The target was an HPt domain-containing protein from Flavobacteriales.

Target sequence: MEKLYSLDFVREMAGGNEEFVKQLLELFVQTVPESVDLINKHYANNDFDALGKEAHKLKSTISTVQIPSFIDKIKEMEEIGKTGTGLERLPVLMEEFNATIPKAVEQVKEEL

Starting nanobody (VHH), numbered sequentially along the chain: EVQLVESGGGLVQAGGSLRLSCVASGIDYEDLNVAWYRQPPGNERDWVATIMIGLTNYADSVKGRFTVSRDNAKNTLYLQMNSLEPEDTATYYCWDRDYLIWGQGTLVTVSS

The two are predicted to dock like this:
Amino acid sequence: MEKLYSLDFVREMAGGNEEFVKQLLELFVQTVPESVDLINKHYANNDFDALGKEAHKLKSTISTVQIPSFIDKIKEMEEIGKTGTGLERLPVLMEEFNATIPKAVEQVKEEL
Amino acid sequence: EVQLVESGGGLVQAGGSLRLSCVASGIDYEDLNVAWYRQPPGNERDWVATIMIGLTNYADSVKGRFTVSRDNAKNTLYLQMNSLEPEDTATYYCWDRDYLIWGQGTLVTVSS
Repeated sequence: MEKLYSLDFVREMAGGNEEFVKQLLELFVQTVPESVDLINKHYANNDFDALGKEAHKLKSTISTVQIPSFIDKIKEMEEIGKTGTGLERLPVLMEEFNATIPKAVEQVKEEL
Repeated sequence: EVQLVESGGGLVQAGGSLRLSCVASGIDYEDLNVAWYRQPPGNERDWVATIMIGLTNYADSVKGRFTVSRDNAKNTLYLQMNSLEPEDTATYYCWDRDYLIWGQGTLVTVSS
């Protein structure tokens, strides 16, 4: 199965502190599913401003594990929500979001 | 446009304290994944401290002496440096993981 994340950068910034890395991964696994649910709720309600705000919040969290297939896409979702432009892109971005982020969470759980 | 601006550097006697600031603009205040680095004269850039999704971690050489804190209302990250030693002499940089940007740096000189 393709690995959706990388810990190389987090380990570099942890300076050899593997307990810090573990705490970050635990927080990632604990918090990301709630953000996924909120983003889907906001999308279903056409609340694109709220979607963009939640995408902004999630961006910082998923940056910790460097999901290369989605880092730029979460930034695009944030910008679309903030500006109200590019809404035609959201259906594809949401499909990719739901296919990628929950899988990344399951893969990270296996590290714990 | 996202920018980071460091300030608060200067000349200080050994045993003294300084507080560095990193002010972010063009991004939302709440969720910066940021690190402090320093570059001693004629040496490579060294990691100093990290704040990621609310967790902090410090290089062994500064642990107990340096503290990272954040003021979301001012969109500012702080590095409180206490018990400064001549070996702490360096240009200090903040770095934002989400936008892959560096500040311009602020020079700290610790005299014996």

All structures and outcomes here came from computational prediction, and real binding may differ.

Looking at W95T, D98W and Y99R in the binder's CDR3, the predicted verdict on binding was neutral. T95 gave up the tryptophan's contacts with target F9 and M13. W98 traded hydrogen bonds to target S60, S63 and K75 for packing against F9, S63, Q66 and I71. R99 lost a hydrogen bond to target K59 and brought a positive charge near K75. Gains and losses may have cancelled, and the starting design remained the parent sequence, the best so far and the basis for the next variant.

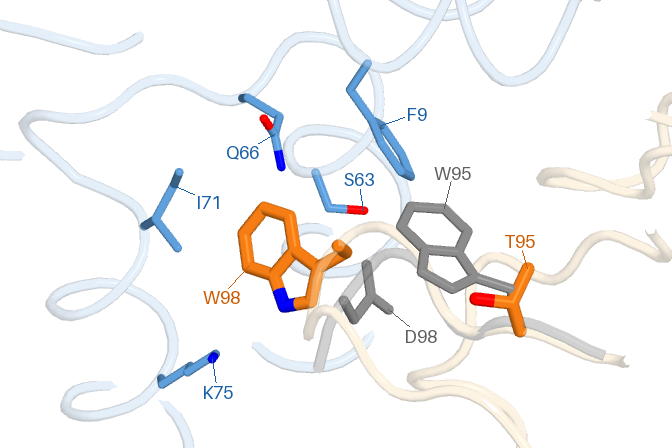
D98W and W95T near target F9, S63, Q66 and I71, with the old binder laid onto the new pose, old side chains in gray, new ones in orange and target residues in blue. Here and below, any dashes link polar atoms that lie close in one sampled model; the text follows the consensus of the predictions, so the two can differ.

When D28S and R97H were applied, binding was expected to stay about the same. In CDR1, the smaller S28 only grazed target H56, where the aspartate had rested. H97 kept the arginine's contact with target F9, reached S63 and Q66, and hydrogen-bonded to the S63 backbone. The added contacts brought no net benefit, and neither edit was kept.

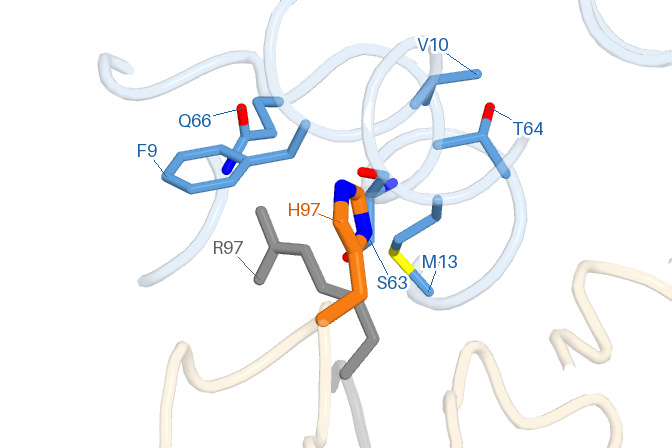
R97H with target F9, M13, S63 and Q66.

With A35M and N57H made, the binder was predicted to bind far worse, and the model could not place it reliably. In CDR2, N57 had hydrogen-bonded to target N17 and the A14 backbone while lying against N17 and F20. A histidine ring may not have matched the amide's geometry. Alternatively, methionine may have been too large for position 35, where alanine had just brushed target M13. Both edits were dropped.

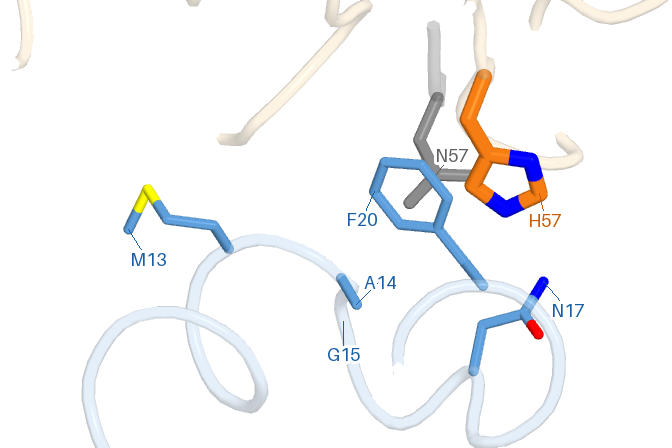
N57H with target A14, G15, N17 and F20.

L55R and Y99L were likely, relative to the parent sequence, to be very detrimental to binding. No dependable complex emerged. L55 in CDR2 had lain against target F20, Q23 and L24, a largely nonpolar surface that would offer little to a charged arginine. Leucine also could not make Y99's hydrogen bond to target K59, but the first variant had lost that bond without net harm, so suspicion fell more on L55R. The parent sequence stood.

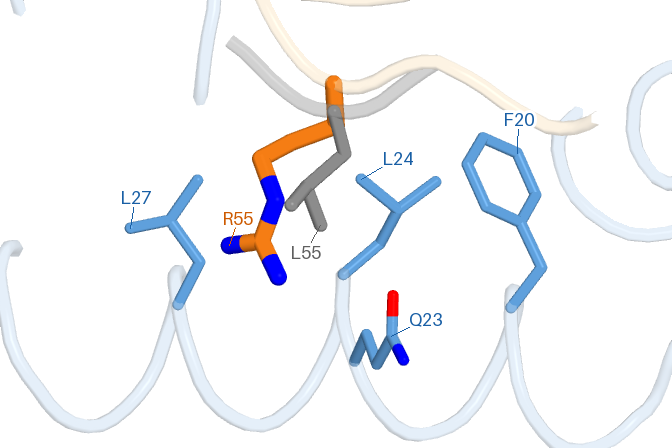
L55R with target F20, Q23, L24 and L27.

The L55V and R97S variant was compared with the parent sequence, and its predicted binding was judged about equivalent. Valine, smaller but still aliphatic, retained the leucine's contacts with target F20, Q23 and L24. S97 still touched target F9, suggesting that neither arginine's length nor its charge was essential there. Neither edit was carried forward.

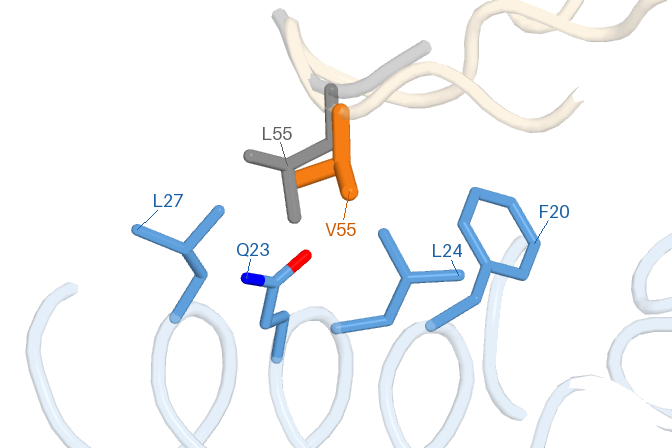
L55V with target F20, Q23, L24 and L27.

Looking at D31T and T50S, the computed verdict was neutral. T31 lost the backbone hydrogen bond to target S60. In CDR2, T50 had leaned on target M13 and hydrogen-bonded to its backbone, whereas serine, a methyl group smaller, hardly reached it. Elsewhere, binder L32 met target S60, and a hydrogen bond to target S63 from binder D98 gave way to one from R97. These shifts may have offset the losses, and the parent sequence was retained.

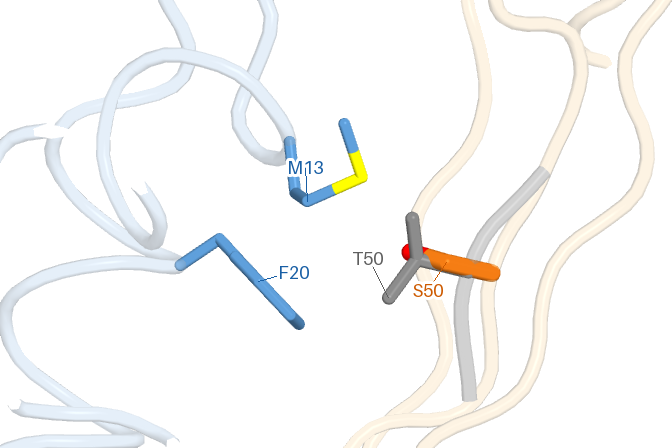
T50S with target M13 and F20.

When T50N and D98N were applied, binding was expected to weaken sharply, and the prediction settled on no trustworthy arrangement. Asparagine may have been too large or too polar for the place T50 held against target M13. D98N removed the charge from a residue that had hydrogen-bonded to target S60 and S63, although uncharged tryptophan had been tolerated there in the first variant. The effects could not be separated, and both edits were discarded.

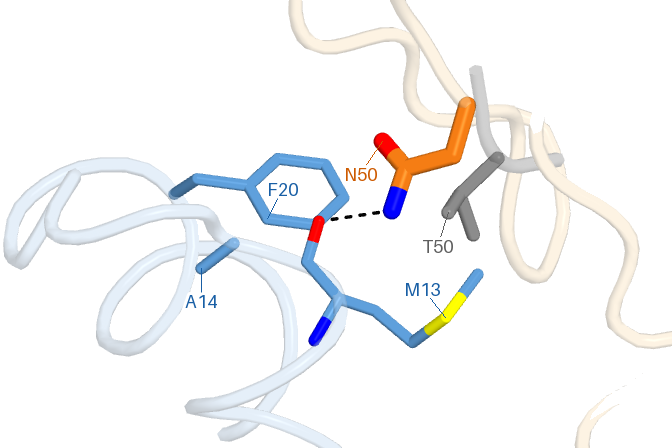
T50N with target M13, A14 and F20.

With D31Y, R97K and D98E made, the binder was predicted to bind better. Y31 lost the backbone hydrogen bond to target S60 and had no consistent contact in this prediction, while K97 stayed against target F9. The longer E98 gave up the aspartate's hydrogen bonds and lay against target K59, where opposite charges may have helped. The contacts did not clearly explain the gain, and no edit could be credited alone. This variant became the parent sequence.

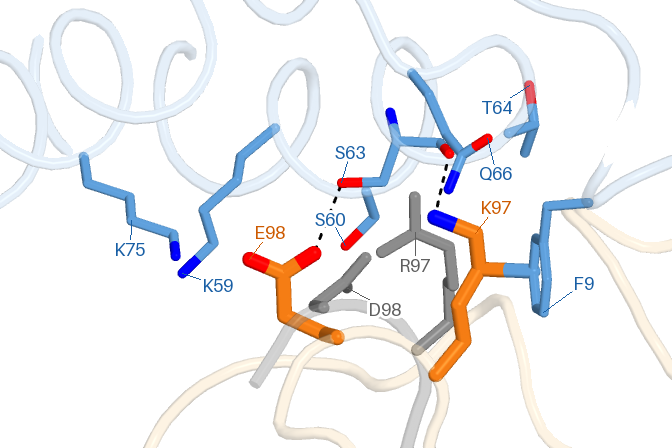
D98E and R97K with target F9, K59, S60, S63 and K75.

L55F and T56I were likely to be strongly detrimental to binding relative to the new parent sequence. The model found no convincing placement for the binder. L55 had been nestled against target F20, Q23, L24 and L27, and a rigid aromatic ring may not have fitted where leucine and valine had. T56 had only skimmed target F20, but replacing it with isoleucine could have disturbed CDR2. Neither edit was kept.

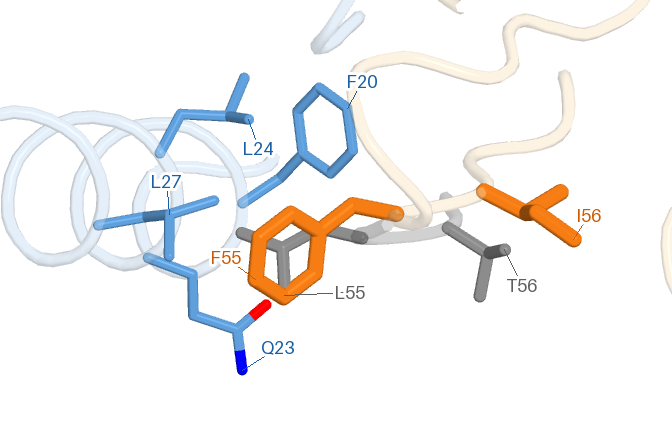
L55F and T56I with target F20, Q23, L24 and L27.

The L55Q and K97R variant was compared with the parent sequence, and its predicted binding was judged worse. Q55 still met target F20 and L24 but lost Q23 and L27, consistent with a polar amide suiting this surface less well than leucine. Contacts of binder A35 with target M13 and binder M52 with target F20 also disappeared. R97 touched target F9 as lysine had, although this reversion may have contributed too. The parent sequence was unchanged.

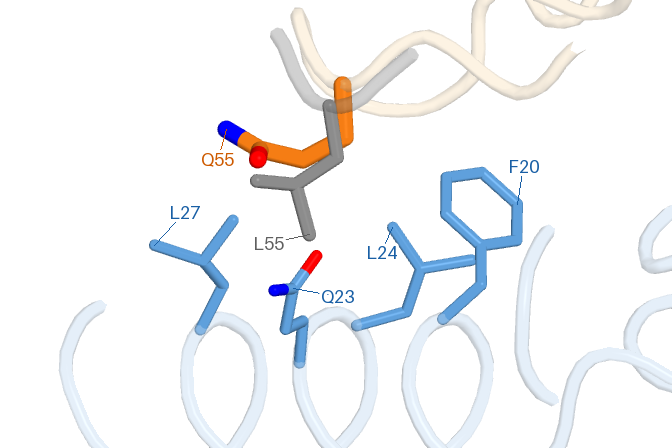
L55Q with target F20, Q23, L24 and L27.

Looking at E30L, N33H and E98Y, the predicted verdict was unfavorable. Position 30 stayed clear of the target. H33 kept the hydrogen bond to the target's S60 backbone, added one to T64 and touched F9. Y98 spread across target K59, S63 and K75, while binder L55 lost target L27. The broader contacts at the edited positions did not explain the decline. Removing negative charge near the target's lysines was one possible cause, and the variant was set aside.

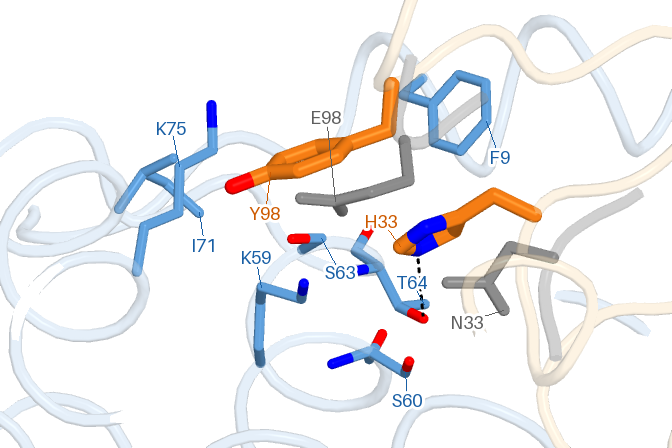
N33H and E98Y with target F9, K59, S60, S63, T64 and K75.

When Y29E and I53R were applied, binding was expected to weaken. Position 29 had no lasting target contact before or after. I53 in CDR2 had fitted among target L24, L27, T61 and T64, but arginine kept only L27, probably because a long, charged side chain suited that site poorly. Binder N33 also lost its hydrogen bond to the target's S60 backbone, and binder L55 and E98 parted from target L27 and K59, respectively. Both edits were dropped.

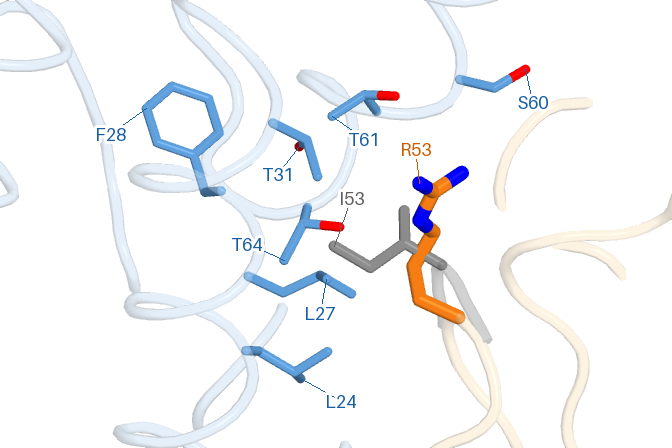
I53R with target L24, L27, T61 and T64.

With M52L and I53L made, the binder was predicted to bind better. L52 kept the methionine's contacts with target F9, M13, F20 and L24, though not T64, and L53 kept all of the isoleucine's partners. Binder N57 gained a hydrogen bond to the target's M13 backbone as T50 lost its own, and binder N33 gained one to target S63. Both positions remained hydrophobic, so a better match in shape was a plausible cause. The pair entered the parent sequence.

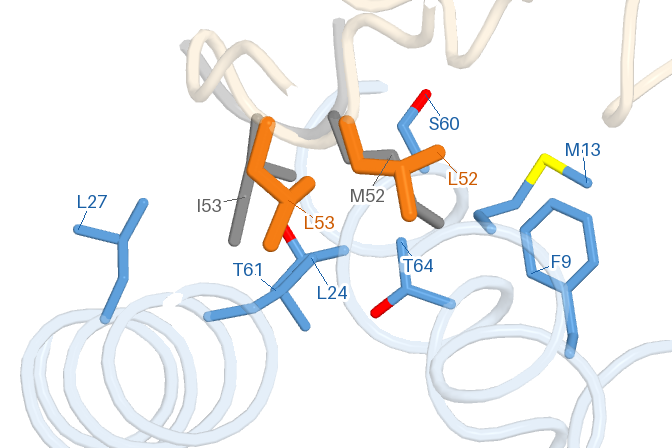
M52L and I53L with target F9, M13, L24, L27, T61 and T64.

T50M and L52Y were likely, relative to that parent sequence, to be highly detrimental to binding. M50 reached target F20 as well as M13. Y52 hydrogen-bonded to target T64 and kept L24, but lost F9, M13 and F20. In CDR1, Y31 lost the contact it had by then made with target K57, and both Y31 and N33 lost hydrogen bonds to target S60. The added bulk may have pushed the binder out of position. Neither edit was retained.

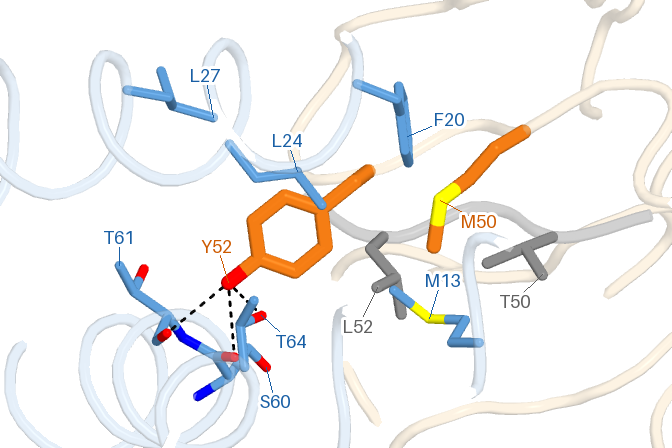
L52Y and T50M with target M13, F20, L24, S60 and T64.

The Y29F and L32E variant was compared with the parent sequence, and its predicted binding was judged far better. Position 29 still made no regular contact with the target. E32 lightly touched target H56, K59 and S60, where leucine had had no consistent partner, and binder N33 lost its hydrogen bond to target S63. Such faint contacts did not account for so large a gain. Attraction between E32 and target K59, or a better-organized CDR1, may have contributed. Both edits were carried forward.

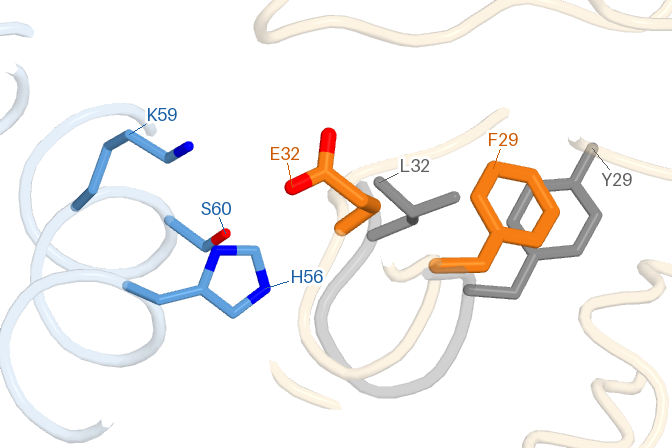
L32E and Y29F with target H56, K59 and S60.

Looking at Y31W and E98Q, the computed verdict on binding was unfavorable. W31 kept the contact with target K57 and the backbone hydrogen bond to S60, but lost the tyrosine's contact with H56. Q98 still lay against target K59, though without a complementary charge. Either loss could have outweighed binder N33's regained hydrogen bond to target S63, and the parent sequence stayed as it was.

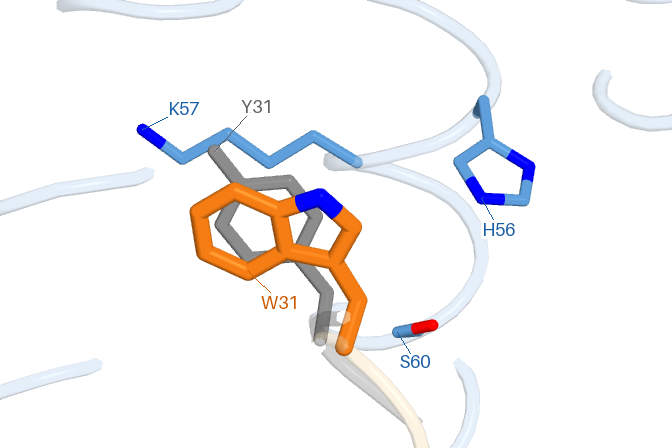
Y31W with target H56, K57 and S60.

The best design overall carried Y29F, D31Y, L32E, M52L, I53L, R97K and D98E. It had a confidently modelled interface and was predicted to bind far better than the starting nanobody.

Final sequence: EVQLVESGGGLVQAGGSLRLSCVASGIDFEYENVAWYRQPPGNERDWVATILLGLTNYADSVKGRFTVSRDNAKNTLYLQMNSLEPEDTATYYCWDKEYLIWGQGTLVTVSS

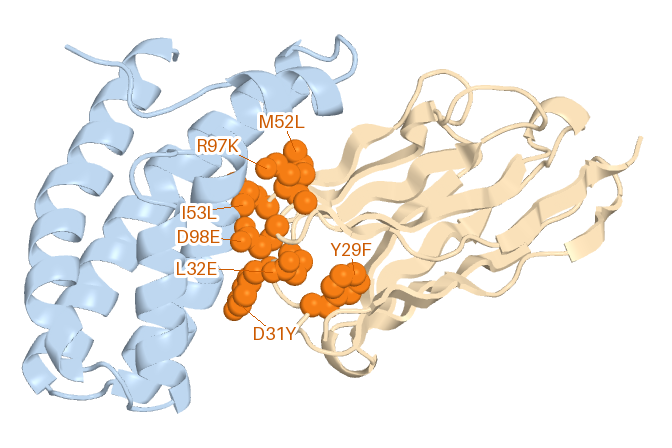
The whole final complex, with the target in pale blue, the binder in pale orange and side chains that differ from the start as orange spheres.

The predictions favored a binder that covered the target's hydrophobic patch of F9, M13, F20, L24 and L27 with medium-sized aliphatic side chains. Leucines at CDR2 positions 52, 53 and 55 did this best, with valine tolerated at 55. Around them, the model preferred a small threonine or serine at binder position 50 beside target M13, and an asparagine at 57 bonding to target N17 and the M13 and A14 backbone. Binder W95 and K97 rested on target F9, though both positions tolerated change.

Along the target's polar stretch of H56, K57, K59 and S60, the predictions favored binder Y31, the hydrogen bond from binder N33 to the S60 backbone, and glutamates at binder positions 32 and 98 near target K59, with F29 outside the interface. They disfavored variants with arginine at binder position 53 or 55, glutamine at 55, aromatic rings at 52 or 55, larger residues at 50 or 57, or a neutral replacement for E98. Because edits always came in groups, these preferences were inferences from combinations rather than tests of single residues.